Student: A tyrosine on one of the target's helices lies against the nanobody's CDR3 loop. What are the two chains?

The target, a bacterial YgiT-type zinc finger domain-containing protein: MKCVICKTGQTHPGTTTVTLQRANTVVVIRDVPAEICENCGEHYLSEPTAKRVYADADETARRHVEVEIQRYAA

The starting nanobody, numbered sequentially rather than by an antibody scheme: QVQLQESGGGLVQAGGSLRLSCAVSGSEEFDDDNDWYRQAPGKQRELVASLDSDGGTDYADSVKGRFTITRDNAKNTVYLQMNSLKPEDTAVYYCHAAFIYDFGDHLIVHYWGQGTQVTVSS

Computed backbone of the complex, before any changes:
Amino acid sequence: MKCVICKTGQTHPGTTTVTLQRANTVVVIRDVPAEICENCGEHYLSEPTAKRVYADADETARRHVEVEIQRYAA
Amino acid sequence: QVQLQESGGGLVQAGGSLRLSCAVSGSEEFDDDNDWYRQAPGKQRELVASLDSDGGTDYADSVKGRFTITRDNAKNTVYLQMNSLKPEDTAVYYCHAAFIYDFGDHLIVHYWGQGTQVTVSS
Repeated sequence: MKCVICKTGQTHPGTTTVTLQRANTVVVIRDVPAEICENCGEHYLSEPTAKRVYADADETARRHVEVEIQRYAA
Repeated sequence: QVQLQESGGGLVQAGGSLRLSCAVSGSEEFDDDNDWYRQAPGKQRELVASLDSDGGTDYADSVKGRFTITRDNAKNTVYLQMNSLKPEDTAVYYCHAAFIYDFGDHLIVHYWGQGTQVTVSS
């Protein structure tokens, strides 16, 4: 698809790292499926992927962890 | 929850007109970019028209002067006006949108509609 940020590049399927903050918790989720712009590197998540990412981050925050690094589970 | 629903497709004679609609529901008022894509049988999905947040438009060369993308912010609906339709415009037309889902995390989520069939008979 056409990148909406740079308006020049095409996006392609790939994986990316997403960092989320919830109160005093930082969650880093690796290997997240996304469309990635070849020109500027912006990443775009599908809604099911985004929902999973947020659910994982919210669960981590409930455990009162300050920092956690996870791998995305499909 | 964001959903895109296309409507307005159908069968039309060559030289005719159709207006496709894409209703966006479940979004906040912060709207970025909306696009129309199409896919003919056995072909890759191709960009037809794009509308950015500043009102800038872009069109595939094959549809320039015939197709117009517009947006009604009050209805959260994007339109594709298709005039002077040709048999080669026959395809499934898809609405696509991207939104900033969480401002604090700078997460961009994108959505596809289910598609609406446009068939142009000669």

Tutor: That tyrosine is target Y54. Nearby, CDR3 residues I108 and H110 form backbone hydrogen bonds with target L45, on a strand. All structures and binding effects here are predictions, with no binder made or tested.

Student: What happens with D52E, D105G and Y111P?

Tutor: A large predicted loss, with no reliable binding arrangement. Originally, D52 in CDR2 pairs with target K7, while CDR3's D105 pairs with target R22 and Y111 touches target E47. The blame can't be divided.

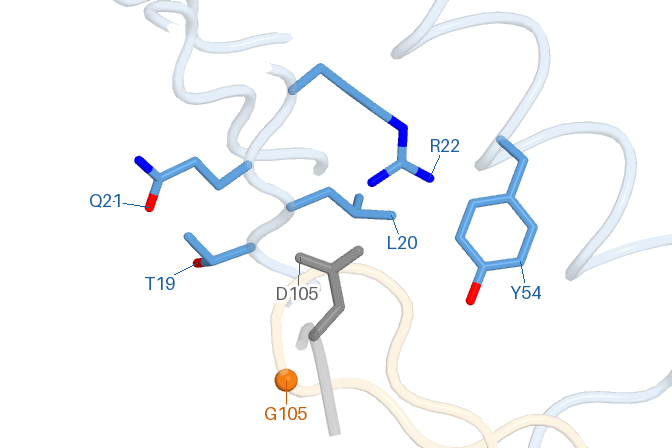
D105G laid onto the earlier pose near target Q21 and R22, with the old side chain gray, the new orange and the target blue. Here and below, any dashes link polar atoms that lie close in one sampled model; some don't hold up in repeat predictions, and the text doesn't count them.

Student: And D105S alone?

Tutor: It ranks about level. Aspartate touches target L20, hydrogen-bonds to the Q21 backbone and forms a salt bridge with R22. Serine instead bonds to the target's T19 backbone, so that bridge seems dispensable.

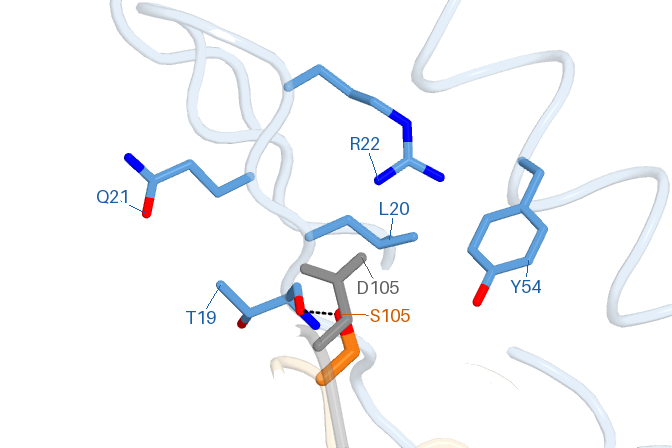
D105S beside target T19, Q21 and R22.

Student: What about D33E, D102W and D105Q?

Tutor: The calculation disfavors them and cannot place the mutant with confidence. In the template, the best design so far, CDR1's D33 meets target V4 and K7, and CDR3's D102 meets target Y54. All three side chains grow, so crowding is possible.

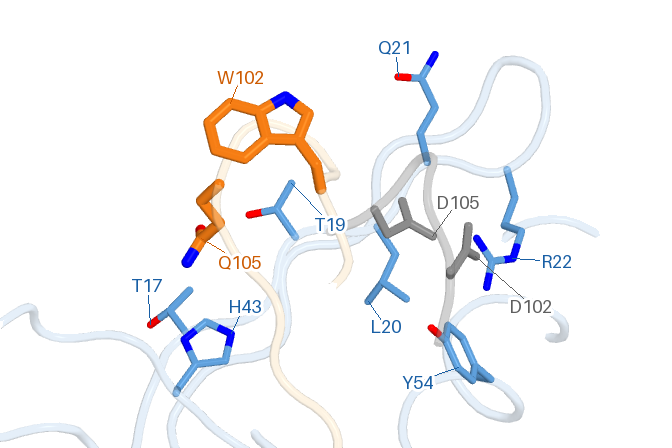
D105Q and D102W laid onto the earlier pose near target R22 and Y54.

Student: How does L107Y fare?

Tutor: It ranks far lower, without a dependable pose. This CDR3 leucine nestles among target V18, L45 and Y54. A larger ring with a polar tip probably fits that hydrophobic patch poorly.

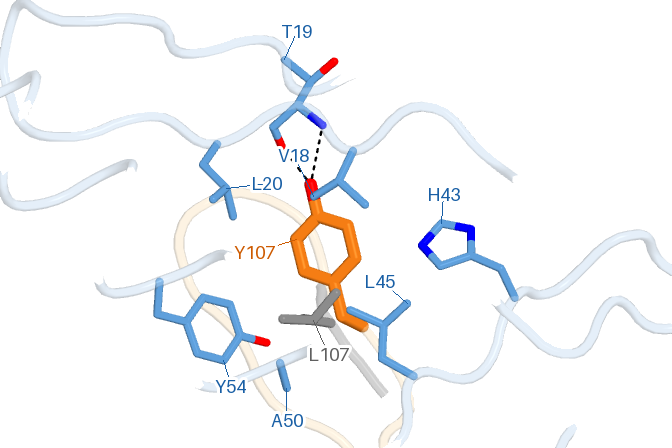
L107Y near target V18, L45 and Y54.

Student: And D52Y, D102A and I108V?

Tutor: A predicted loss, again with an uncertain pose. The mutant removes the acid facing target K7 and trims side chains that touch target Y54 and the I5, E42 and Y44 cluster. Any of these could matter.

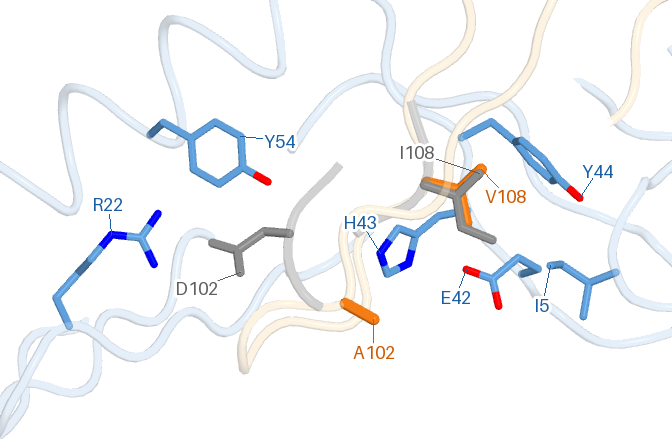
I108V and D102A near target I5, Y44 and Y54.

Student: What do A98V and H110Y do?

Tutor: They are favored by the calculation and enter the template. In CDR3, V98 keeps alanine's contact with target V4 and adds Y44. Y110 keeps histidine's contacts with target M1, E35, Y44 and L45 and adds S46. Fuller packing may explain it, though neither edit is isolated.

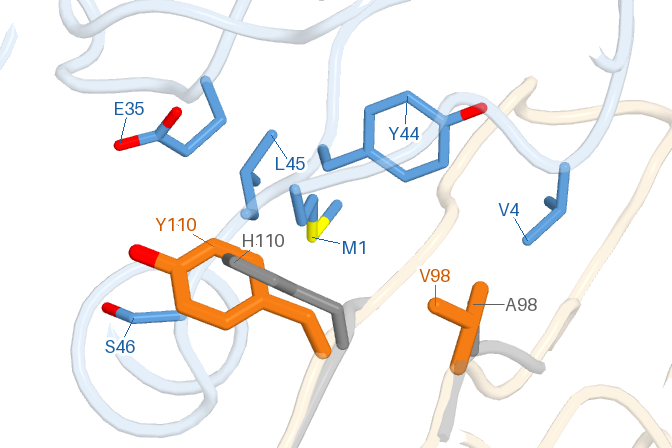
H110Y and A98V beside target M1, V4, Y44 and S46.

Student: How about D52T with Y110G?

Tutor: That ranks lower. T52 only grazes target K7, although binder D33 picks up a salt bridge there. G110 retains the backbone bond to target L45 but loses all the ring's packing, a likely cost.

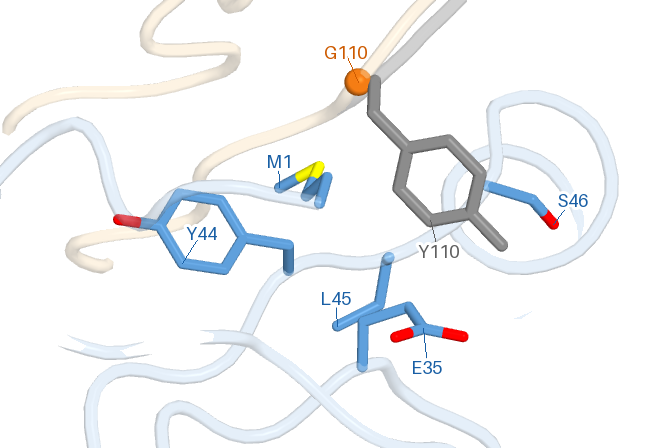
Y110G near target M1, Y44 and L45.

Student: And D105N, L107Y and I108T?

Tutor: The trio is disfavored by the calculation. N105 trades aspartate's contacts for the target's T19 backbone. Y107 leaves target L45 and Y54 for L20, and T108 hydrogen-bonds to target E42 but loses I5. Given its earlier result, Y107 is the main suspect.

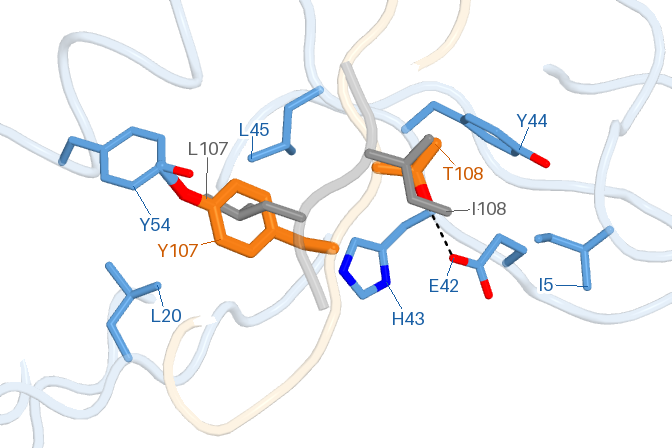
I108T and L107Y near target L20, E42 and Y44.

Student: What about S50Y with Y110T?

Tutor: The pair gives a predicted loss. CDR2 position 50 merely brushes target K2 before and K7 after. T110 still touches target M1 and Y44 but gives up E35 and S46, again suggesting that a ring covers this surface better.

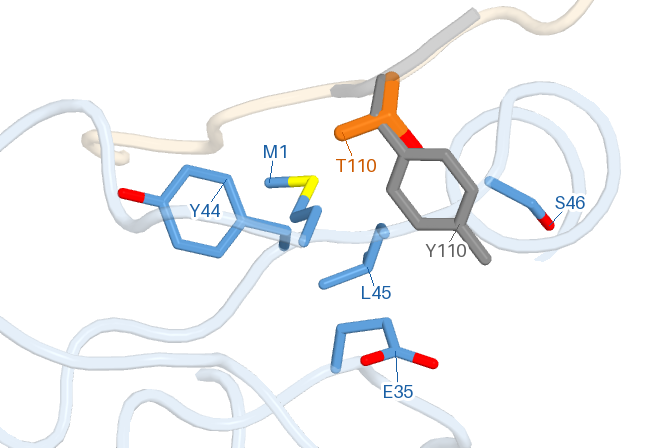
Y110T beside target M1, E35, Y44 and S46.

Student: How do D58A, I108N and Y111G compare?

Tutor: The ranking hardly moves, and the template stays. CDR2 position 58 loses its salt bridge with target K2, and position 111 lets go of target E47. N108 exchanges packing on target I5 for a hydrogen bond to E42. Either the lost contacts matter little or the changes offset each other.

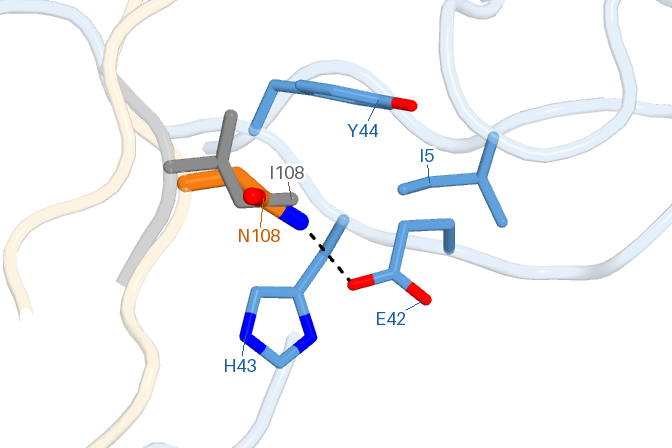
I108N near target I5, E42 and Y44.

Student: And F103R with I108R?

Tutor: A predicted gain, and both are carried forward. Arginine's long stem preserves isoleucine's packing on target I5 and Y44, while its charged tip forms a salt bridge with E42. That is a plausible cause, since CDR3 position 103 has no steady contact before or after, but the edits come together.

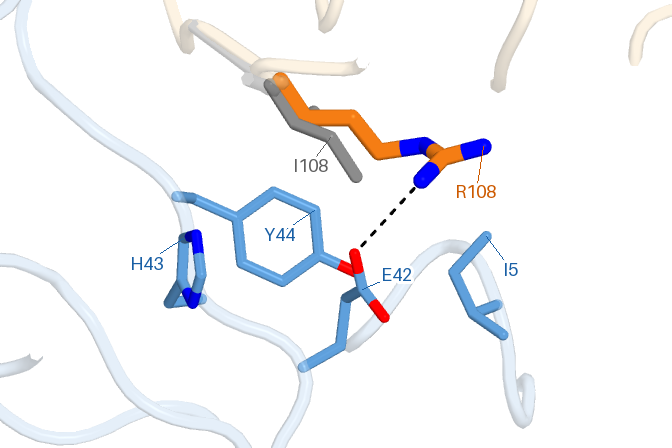
I108R beside target I5, E42 and Y44.

Student: What does N34Y do?

Tutor: The calculation is essentially indifferent, so the template stands. Neither side chain at this CDR1 position holds a lasting contact with the target.

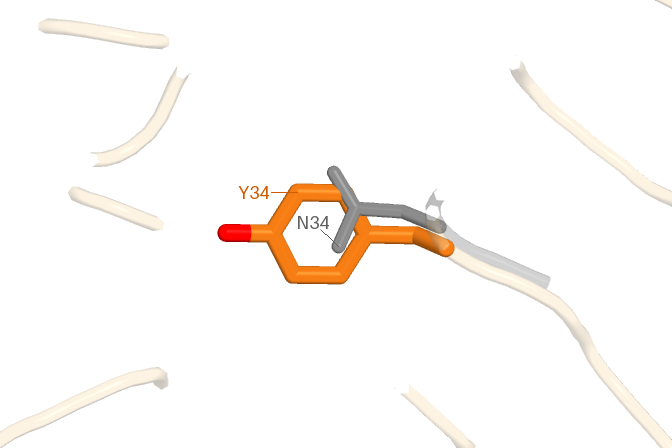
N34Y, with no target residue close enough to draw.

Student: And V98F with D105E?

Tutor: This mutant ranks lower. F98 touches the same target residues as valine now does, M1, V4 and Y44, so its bulk adds no partner. The longer E105 loses target R22 and Y54. Either edit could be responsible.

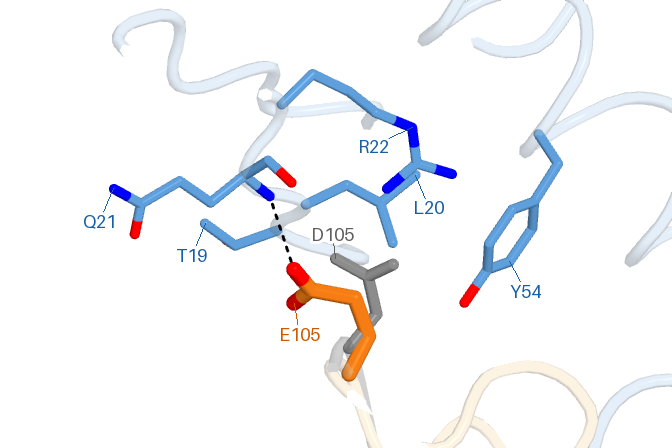
D105E near target L20, R22 and Y54.

Student: What about N34Y, Y101S and V109I?

Tutor: The calculation favors this set, which becomes the template. In CDR3, S101 gives up target A50 but adds a hydrogen bond to Y54. I109 keeps target E47 and shifts from S46 to A50. Y34 remains out of contact and was neutral alone, so the CDR3 edits probably account for the difference.

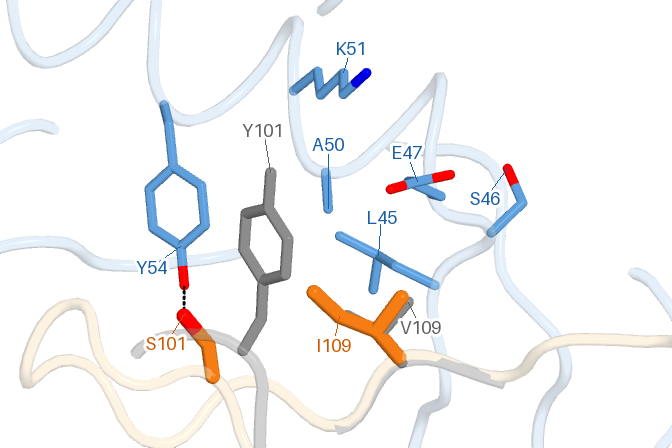
V109I and Y101S beside target E47, A50 and Y54.

Student: How does L107I fare?

Tutor: It ranks higher and is kept. In this template leucine touches target V18 and Y54, and isoleucine reaches L45 too. With size and hydrophobicity unchanged, branching nearer the backbone seems to fit the patch better.

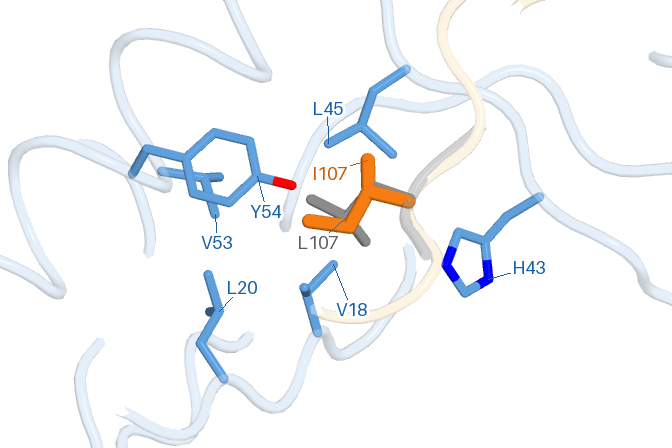
L107I among target V18, L45 and Y54.

Student: And I100P with G104D?

Tutor: There is no clear predicted change, so neither is adopted. CDR3 position 100 stays out of contact. Glycine's backbone bonds to target Y54, and D104 also bonds to Y54 while taking over target L20 and R22 from binder D105. Contacts appear largely to change hands.

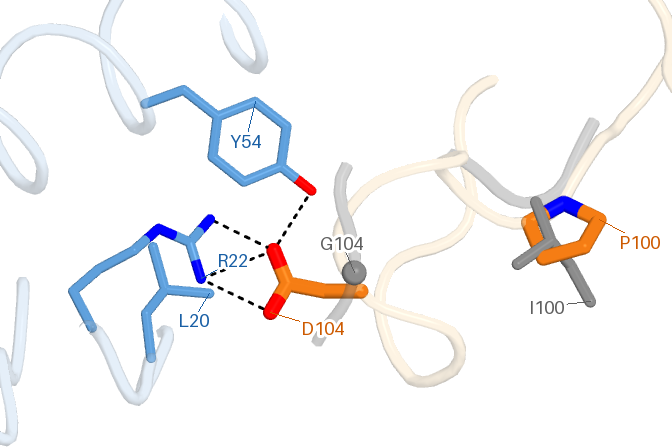
G104D and I100P near target L20, R22 and Y54.

Student: What about G104N, D105H and I107F?

Tutor: Together they bring a predicted loss. N104 drops the bond to target Y54, and H105 replaces the salt bridge to target R22 with a hydrogen bond. F107 keeps isoleucine's partners, but binder R103, by now engaged with target Y54 and D58, loses both. The added bulk may displace the loop.

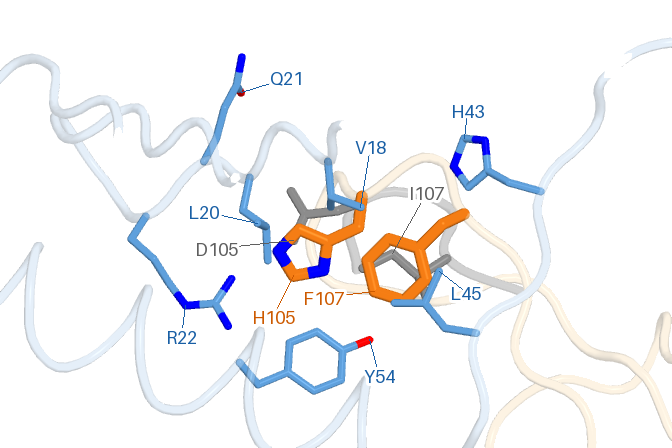
I107F and D105H near target V18, R22, L45 and Y54.

Student: Which design comes out best overall?

Tutor: The L107I mutant, which also carries N34Y, A98V, Y101S, F103R, I108R, V109I and H110Y. It ranks far higher than the start, with a confidently predicted interface.

Its sequence: QVQLQESGGGLVQAGGSLRLSCAVSGSEEFDDDYDWYRQAPGKQRELVASLDSDGGTDYADSVKGRFTITRDNAKNTVYLQMNSLKPEDTAVYYCHAVFISDRGDHIRIYYWGQGTQVTVSS

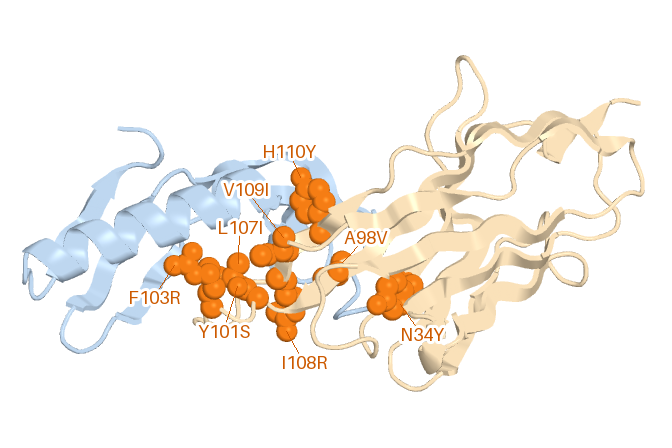
The final complex, with the target pale blue, the binder pale orange and changed side chains as orange spheres.

Student: So what does this target want?

Tutor: The predictions favor a CDR3 whose backbone pairs with target L45 through binder positions 108 and 110. They prefer isoleucine at 107, against target V18, L45 and Y54, the only gain traced to a single edit.

From combined edits, they favor tyrosine at 110 over target M1 and Y44, and arginine at 108 reaching target E42. The same goes for valine at 98 against target V4, isoleucine at 109 against target A50, and serine at 101 bonding to target Y54. Binder position 105 tolerates aspartate or serine.

The calculation disfavors tyrosine at 107 most clearly. Mutants with phenylalanine there, small residues at 110, or a replacement for the D52 facing target K7 also rank lower, though always alongside other edits.